# Designing a minibinder for a ribonuclease P protein

The target is the protein component of ribonuclease P from Chloroflexota, part of the enzyme that trims the 5′ leader from precursor tRNA. The site spans strands, their adjoining loops and nearby helices, and it is rich in lysine and arginine, with several aromatic residues among them.

Target sequence: MYKTIKKTVEFKSVHSLNYGYSSRYMRVKIKNNSQISTRVGYSISKKIGTAVTRNLVKRRLKNIIGDFKLKPGWDIVVVARVGIRDTSYDELVEDLKRICSKLDLFQ

Starting binder, 88 residues: MPSLSSLSPLDQFKWNVAEQADAVEDEIYEARQRAKRGGGAARRALRRLKREHRAGLMRFFEERKSQLASEADEREALEFVEEQRRFL

Here is the predicted structure of the unmutated complex.
Amino acid sequence: MYKTIKKTVEFKSVHSLNYGYSSRYMRVKIKNNSQISTRVGYSISKKIGTAVTRNLVKRRLKNIIGDFKLKPGWDIVVVARVGIRDTSYDELVEDLKRICSKLDLFQ
Amino acid sequence: MPSLSSLSPLDQFKWNVAEQADAVEDEIYEARQRAKRGGGAARRALRRLKREHRAGLMRFFEERKSQLASEADEREALEFVEEQRRFL
Repeated sequence: MYKTIKKTVEFKSVHSLNYGYSSRYMRVKIKNNSQISTRVGYSISKKIGTAVTRNLVKRRLKNIIGDFKLKPGWDIVVVARVGIRDTSYDELVEDLKRICSKLDLFQ
Repeated sequence: MPSLSSLSPLDQFKWNVAEQADAVEDEIYEARQRAKRGGGAARRALRRLKREHRAGLMRFFEERKSQLASEADEREALEFVEEQRRFL
């Protein structure tokens, strides 16, 4: 389980770089950090749904990514897109695998 | 370290379209909330905004399709844009 990015300044730092990859379900932004641990932030806006729905989406993303073996030293922000509500857990797993592979994030 | 410039032209296109679509979706969400509380003028404004943004995403594709590497990439880029437009 990766540490969660919670501070606003850290989120803005990753967002400003425009580095990442986009799918129908999410945009993933990354930044090399000066630390040895990889951290993950989740940006799930109100357009995604109710608070219950947004918490479910966040929990699914955290569970999937927590099982991945990712390279150390990255700040990763996952931005949910509206299409994420209509997808299955298995499709999210495959989408995140594709994205992390495209971004060369796997160990 | 990965960067946007190291991605294929198609993947760069998808990144840029998704970023624009996300901003548009946020604006439409706010307009939809106003339309729920407002009268006919707010509902008409919402319909106009959706129409304008759907057209805008298509213009974004048309302006940039020549930068894609192949006709297959153009087809995939168009499909991606149409998916974004359906969510508006």

The binder meets the site with its N-terminal loop and its first and third helices. All structures and outcomes here come from computed models of the complex, not from measurements. Each trial makes substitutions in the parent sequence, the best design so far, and is compared with it.

## The two ends of the binder

Trial 1 makes F87Y in the third helix, where the binder's Phe87 rests against target Gly83. Predicted binding is improved, and the substitution is kept. Tyr87 retains that contact, reaches target Val82 and hydrogen-bonds to target Asp86, while binder Glu25 also settles against Val82. The added hydroxyl probably helps by giving the ring a polar partner.

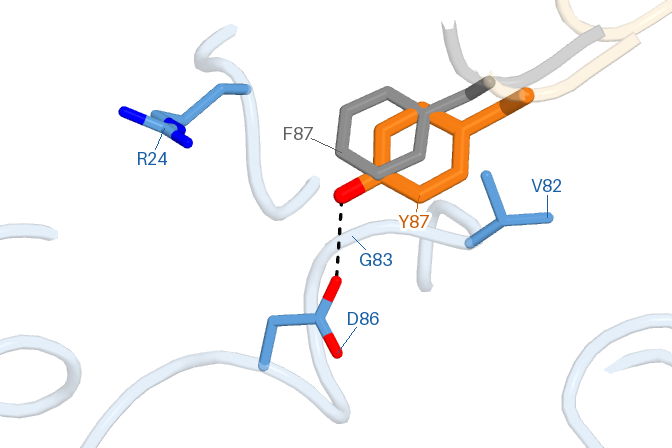
F87Y near target Arg24, Val82, Gly83 and Asp86, with the old side chain gray, the new one orange and target residues blue. Here and below, any dashes link polar atoms that lie close in one sampled model; the text counts only contacts that most of the models share.

Trial 2 is P2R/K14R. In the binder's N-terminal loop, Pro2 lies against target Tyr19, while Lys14 in the first helix only grazes target Ser22. The pair ranks better and is carried forward. Arg2 keeps the Tyr19 contact, hydrogen-bonds to the backbone of target Leu103 and forms a salt bridge with target Asp104. Binder Leu4 also meets target Asn18, but Arg14 remains peripheral. The contacts suggest Arg2 as the main contributor, although neither substitution is tested alone.

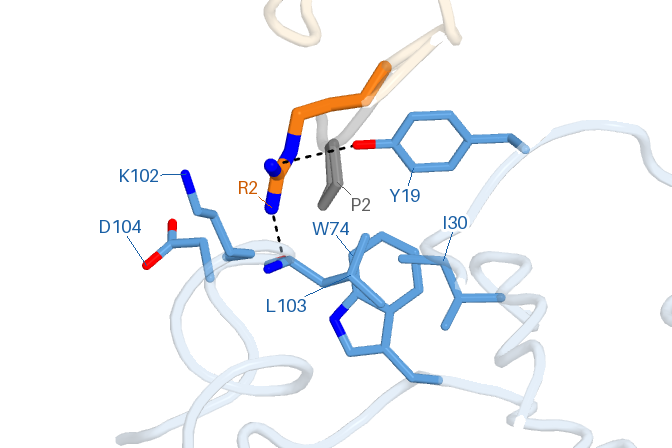
P2R with target Tyr19, Ile30, Trp74, Lys102, Leu103 and Asp104.

## The first helix and the loop before it

In trial 3, R14Y/A18V alters Arg14, which brushes target Tyr21 and Ser22, and Ala18, which sits against target Arg27 and Arg81. The variant ranks far worse, and the model cannot place it reliably. A branched valine may crowd a space that suits alanine, but the tyrosine could also be responsible.

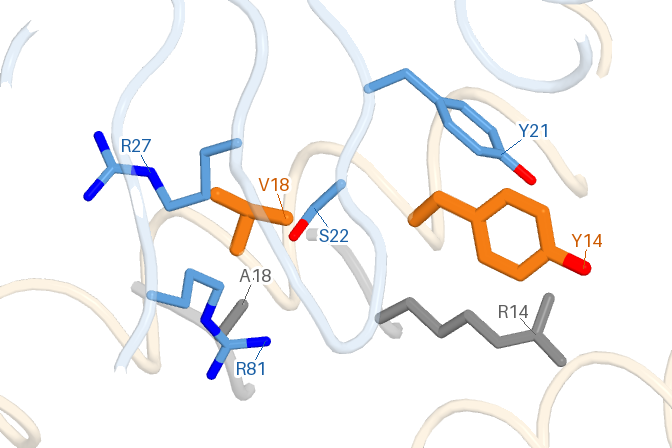
A18V and R14Y with target Tyr21, Ser22, Arg27 and Arg81.

Trial 4 tests E19Y alone. The binder's Glu19 makes only slight contact with target Asn18 and Arg27. Predicted binding is sharply reduced, with no dependable binding arrangement. Losing a negative charge near Arg27, adding a bulky ring, or both could be the cause. Even a lightly touching residue can be hard to replace.

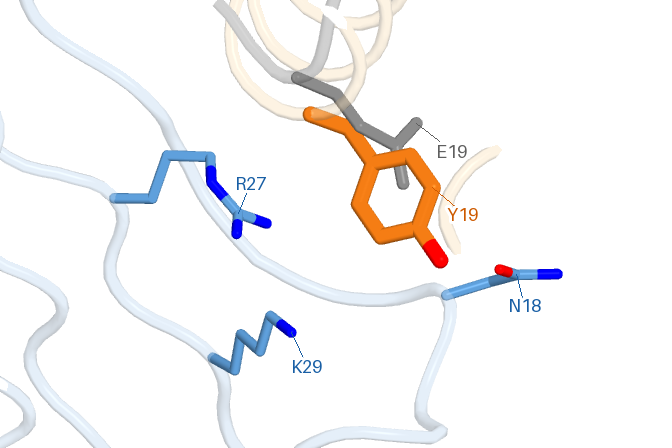
E19Y with target Asn18, Arg27 and Lys29.

Trial 5, L7Q/A18N, changes loop residue Leu7, which skims target Gly20, and Ala18 beside the target's Arg27 and Arg81. This variant ranks far below the parent sequence, and its placement is uncertain. A second larger residue at position 18 fits the idea that space is tight there, though Gln7 again leaves the cause open.

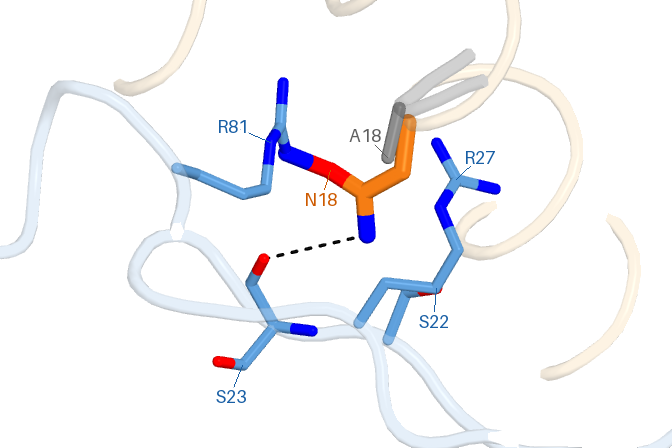
A18N with target Ser22, Ser23, Arg27 and Arg81.

Trial 6 combines L7I/E19V, at binder positions that lightly touch target Gly20 and target Asn18 and Arg27, respectively. The modelled interaction gets much weaker, leaving no trustworthy contacts to inspect. Valine and tyrosine at position 19 both remove the acid, which makes charge a plausible common cause, but Ile7 may contribute.

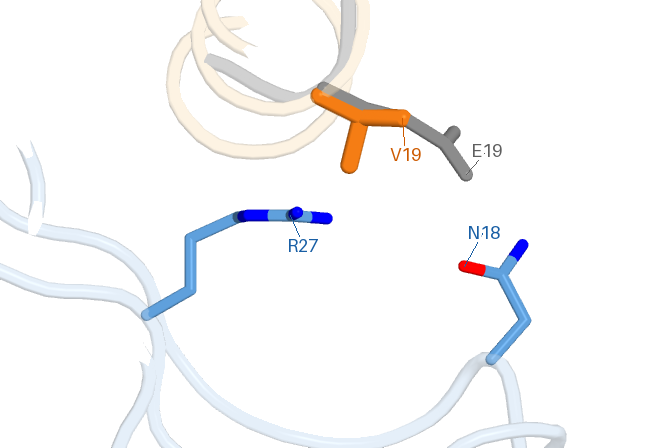
E19V with target Asn18 and Arg27, the variant laid onto the earlier design's pose.

## Helices facing the target's basic residues

Trial 7 makes E25Q in the first helix. Glu25 lies against target Lys47 and Val82 and forms a salt bridge with the lysine. The design ranks better and becomes the parent sequence. Gln25 keeps both packing contacts but gives up the salt bridge, so the contacts do not explain the gain. Perhaps a neutral amide is easier to accommodate beside valine, while neighbouring binder Asp26 supplies the charge for Lys47.

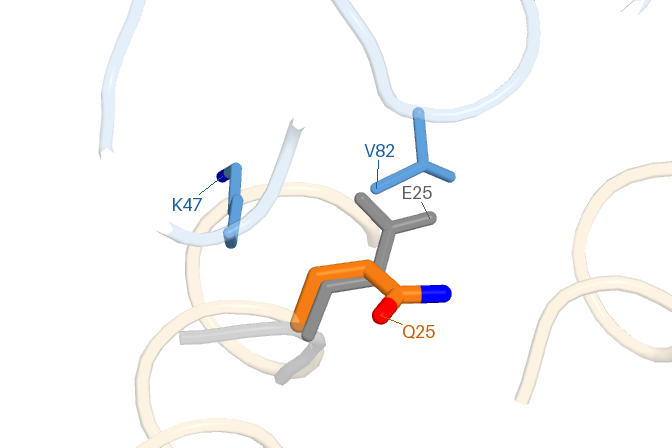
E25Q with target Lys47 and Val82.

Trial 8 shortens two acids with E19D/E83D. In this parent sequence, Glu19 rests on target Arg27, and Glu83 in the third helix hardly reaches target Arg24. Predicted binding is improved, so both substitutions stay. Asp19 forms a salt bridge with Arg27, and Asp83 packs against Arg24 and pairs with its charge. The shorter side chains may position their carboxylates better, though their separate contributions are unknown.

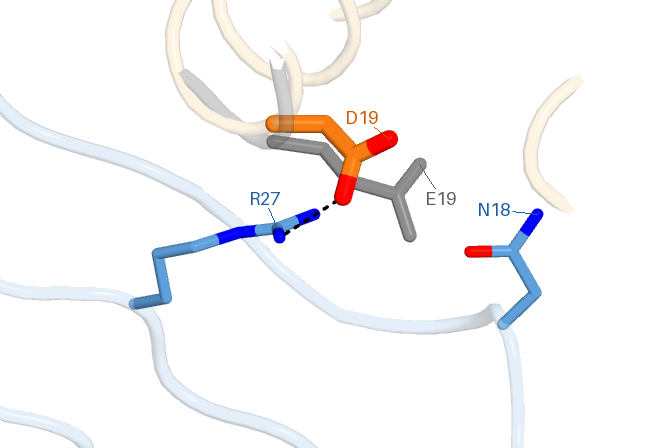
E19D with target Asn18 and Arg27.

Trial 9, Q84D, replaces a third-helix glutamine that hydrogen-bonds to target Arg81. The modelled interaction gets stronger, and Asp84 is retained. The hydrogen bond becomes a salt bridge, and binder Ala18 gains contact with the same arginine. A full negative charge probably complements Arg81 better than a neutral amide does.

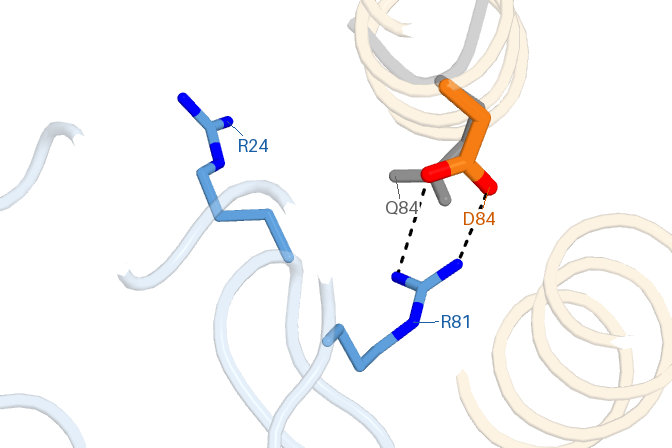
Q84D with target Arg24 and Arg81.

Trial 10 is Y29M, in the first helix, where Tyr29 lies across target Lys46 and Lys47. It ranks worse and is dropped. Met29 touches only Lys47, and the distant contact between binder Leu4 and target Asn18 also disappears. A broad aromatic ring likely covers the lysines' hydrocarbon stems better than a narrow, flexible methionine.

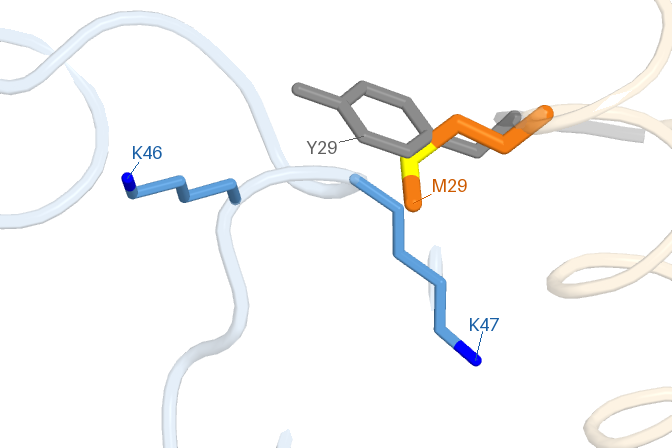
Y29M with target Lys46 and Lys47.

## Around the target's Tyr21 and the third helix

Trial 11 makes R14M, at the binder position that grazes target Tyr21 and Ser22. Predicted binding is reduced. Met14 retains only the faint Ser22 contact, a difference too small to explain the result convincingly. Arginine may simply suit this peripheral position better than a nonpolar side chain.

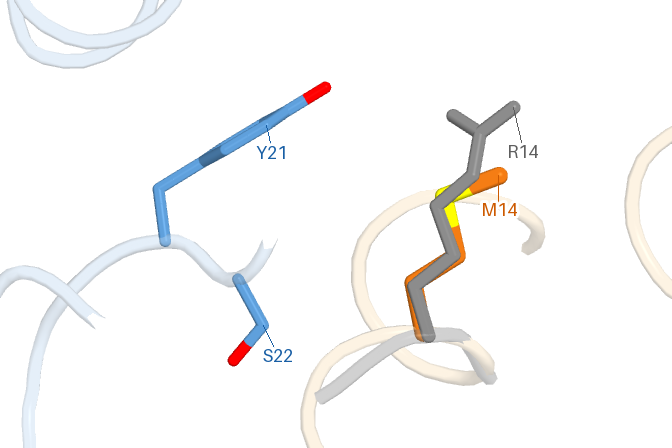
R14M with target Tyr21 and Ser22.

Trial 12 pairs D11F/Y29E. The binder's Asp11 packs against and hydrogen-bonds to target Tyr21 and forms a salt bridge with target Lys102, while Tyr29 covers target Lys46 and Lys47. The variant ranks far worse, with no reliable placement on the target. Phenylalanine cannot make the aspartate's polar bonds and glutamate lacks the ring, so either loss could matter.

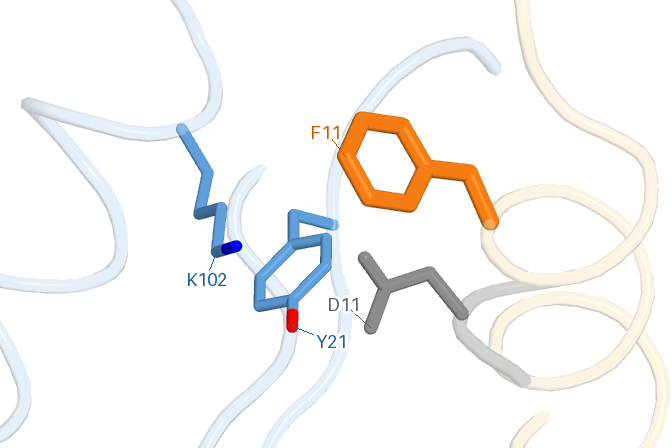
D11F with target Tyr21 and Lys102.

Trial 13 introduces V17F/Y87D. Val17 in the first helix has no consistent target contact, whereas Tyr87 touches target Val82, Gly83 and Asp86 and hydrogen-bonds to the last. Predicted binding is improved, and both substitutions enter the parent sequence. Phe17 also makes no lasting contact. Asp87 stays against Val82 and forms a salt bridge with target Arg24, as does binder Asp84, although binder Phe80 loses its contact with that arginine. Charge pairing plausibly outweighs the lost tyrosine contacts, but an indirect effect of Phe17 cannot be excluded.

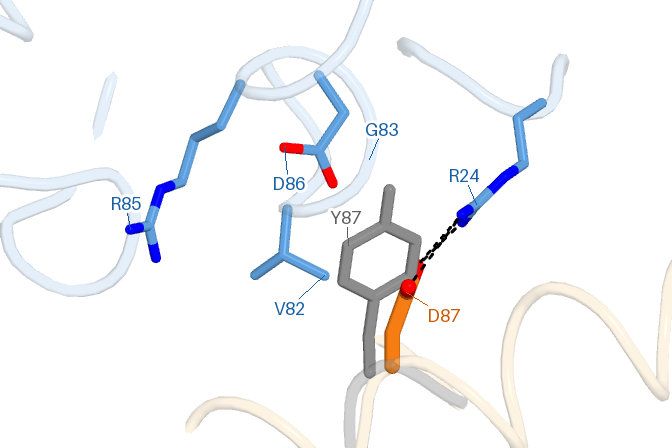
Y87D with target Arg24, Val82, Gly83, Arg85 and Asp86.

Trial 14 is D11F/D22R. Asp11 bonds to target Tyr21 and Lys102, and Asp22 in the same helix forms a salt bridge with target Arg81 and a backbone hydrogen bond with target Lys47. The modelled interaction gets much weaker. The binder adopts a different pose, with Phe11 against target Asn63, Ile64, Asp67 and Tyr89, and Arg22 against target Val52 and Leu56. Removing both acids and putting a positive charge near Arg81 probably disfavors the original arrangement.

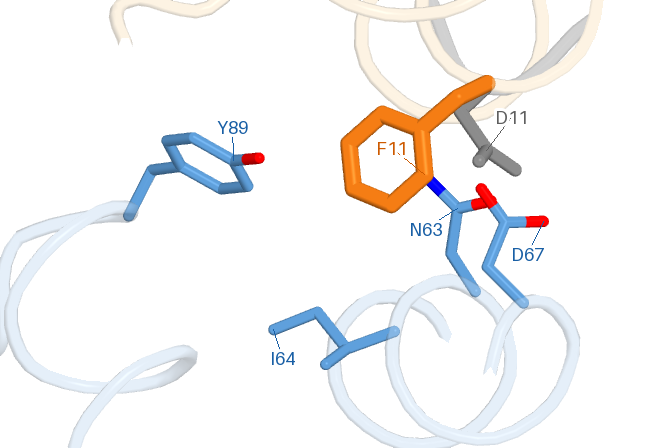
D11F with target Asn63, Ile64, Asp67 and Tyr89, the old binder laid onto the new pose.

Trial 15 makes Q25S/D83E. Gln25 lies against target Lys47 and Val82, and Asp83 now simply packs against target Arg24. Predicted binding is essentially unchanged, so the parent sequence stays. Ser25 loses Val82 but hydrogen-bonds to Lys47, and Glu83 forms a salt bridge with Arg24. Either both positions are tolerant or the effects cancel.

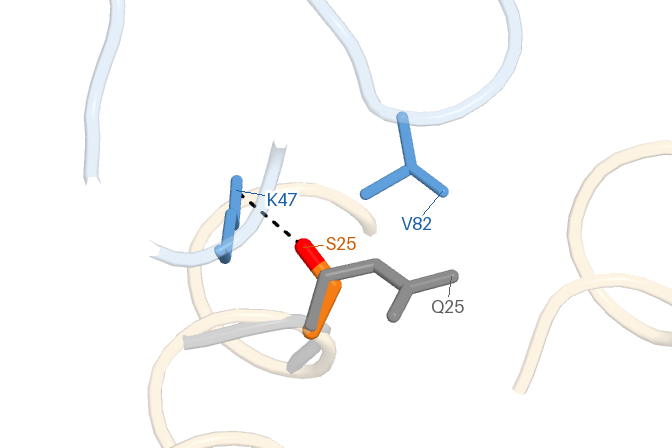
Q25S with target Lys47 and Val82.

Trial 16, D11Q/D83E, again changes the binder's partner for target Tyr21 and Lys102, along with the acid resting on target Arg24. The variant ranks worse. Gln11 still touches Tyr21 but loses both the hydrogen bond and the salt bridge. Glu83 makes a backbone hydrogen bond with Arg24, binder Asp84 loses its bridge to that arginine, and binder Leu7 gains contact with target Tyr19. Because D83E also appears in the preceding neutral trial, losing Asp11 is the likelier cause.

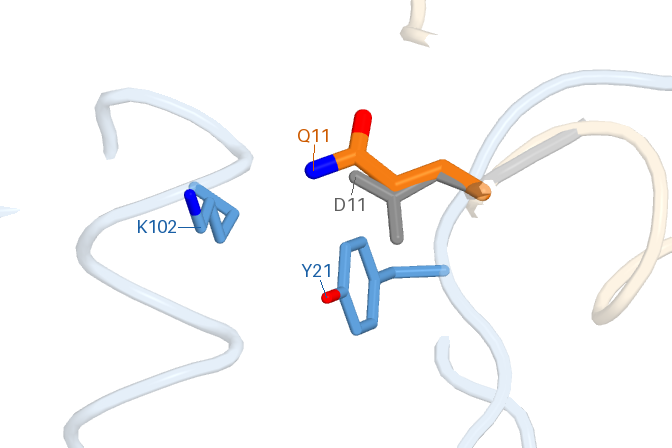
D11Q with target Tyr21 and Lys102.

Trial 17 tests L7K in the N-terminal loop, where Leu7 lightly brushes target Tyr19 and Gly20. It ranks about the same and is not adopted. Lys7 hydrogen-bonds to the Gly20 backbone and lies against target Tyr21. Meanwhile, binder Asp11 packs against target Lys102 but loses its hydrogen bond to Tyr21, so the gains and the loss may offset each other.

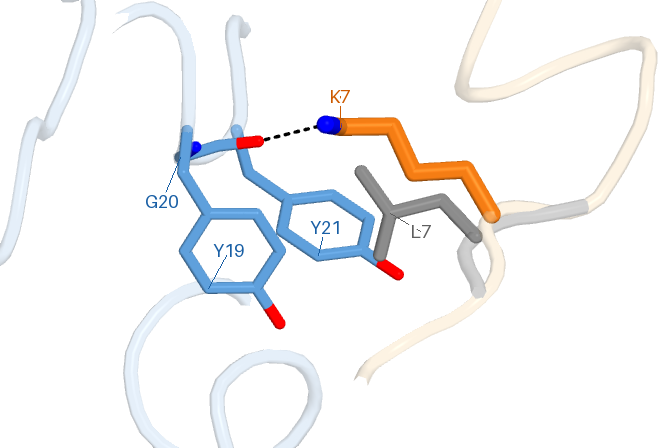
L7K with target Tyr19, Gly20 and Tyr21.

## The interface as a whole

The best design comes from trial 13. It ranks far better than the start, has a confidently predicted interface and carries P2R/K14R/V17F/E19D/E25Q/E83D/Q84D/F87D.

Final sequence: MRSLSSLSPLDQFRWNFADQADAVQDEIYEARQRAKRGGGAARRALRRLKREHRAGLMRFFEERKSQLASEADEREALEFVEDDRRDL

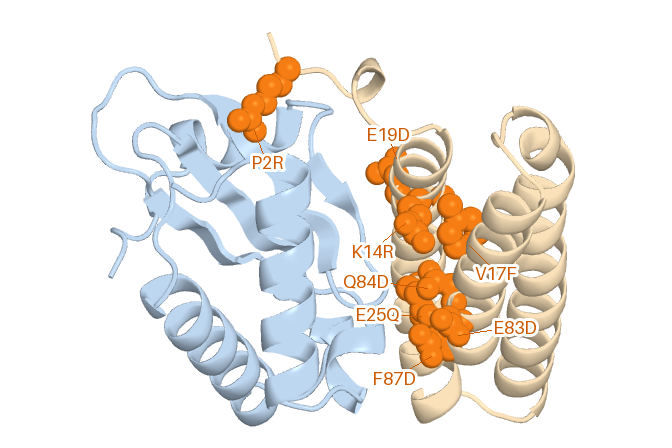
The final complex, with the target pale blue, the binder pale orange and side chains that differ from the start as orange spheres.

The predictions favor a binder that meets this target's positive charges with well-placed acids. Along the first helix, Asp11 pairs with target Lys102, Asp19 with Arg27, Asp22 with Arg81 and Asp26 with Lys47. On the third helix, Asp83, Asp84 and Asp87 gather around target Arg24, with Asp84 also bridging Arg81. Charge is not favored everywhere: binder position 25 ranks better with neutral glutamine than with glutamate, and Arg2 suits the target's acidic Asp104.

Aromatic side chains supply much of the packing. Binder Tyr29 covers target Lys46 and Lys47, while Trp15, never varied here, spreads over target Asn18 through Tyr21, Arg27 and Lys29. The predictions argue against methionine at binder positions 14 and 29 and tyrosine at 19. With less certainty, because the evidence comes from paired substitutions, they also favor keeping position 18 small and avoiding the loss of the acids at 11 and 22.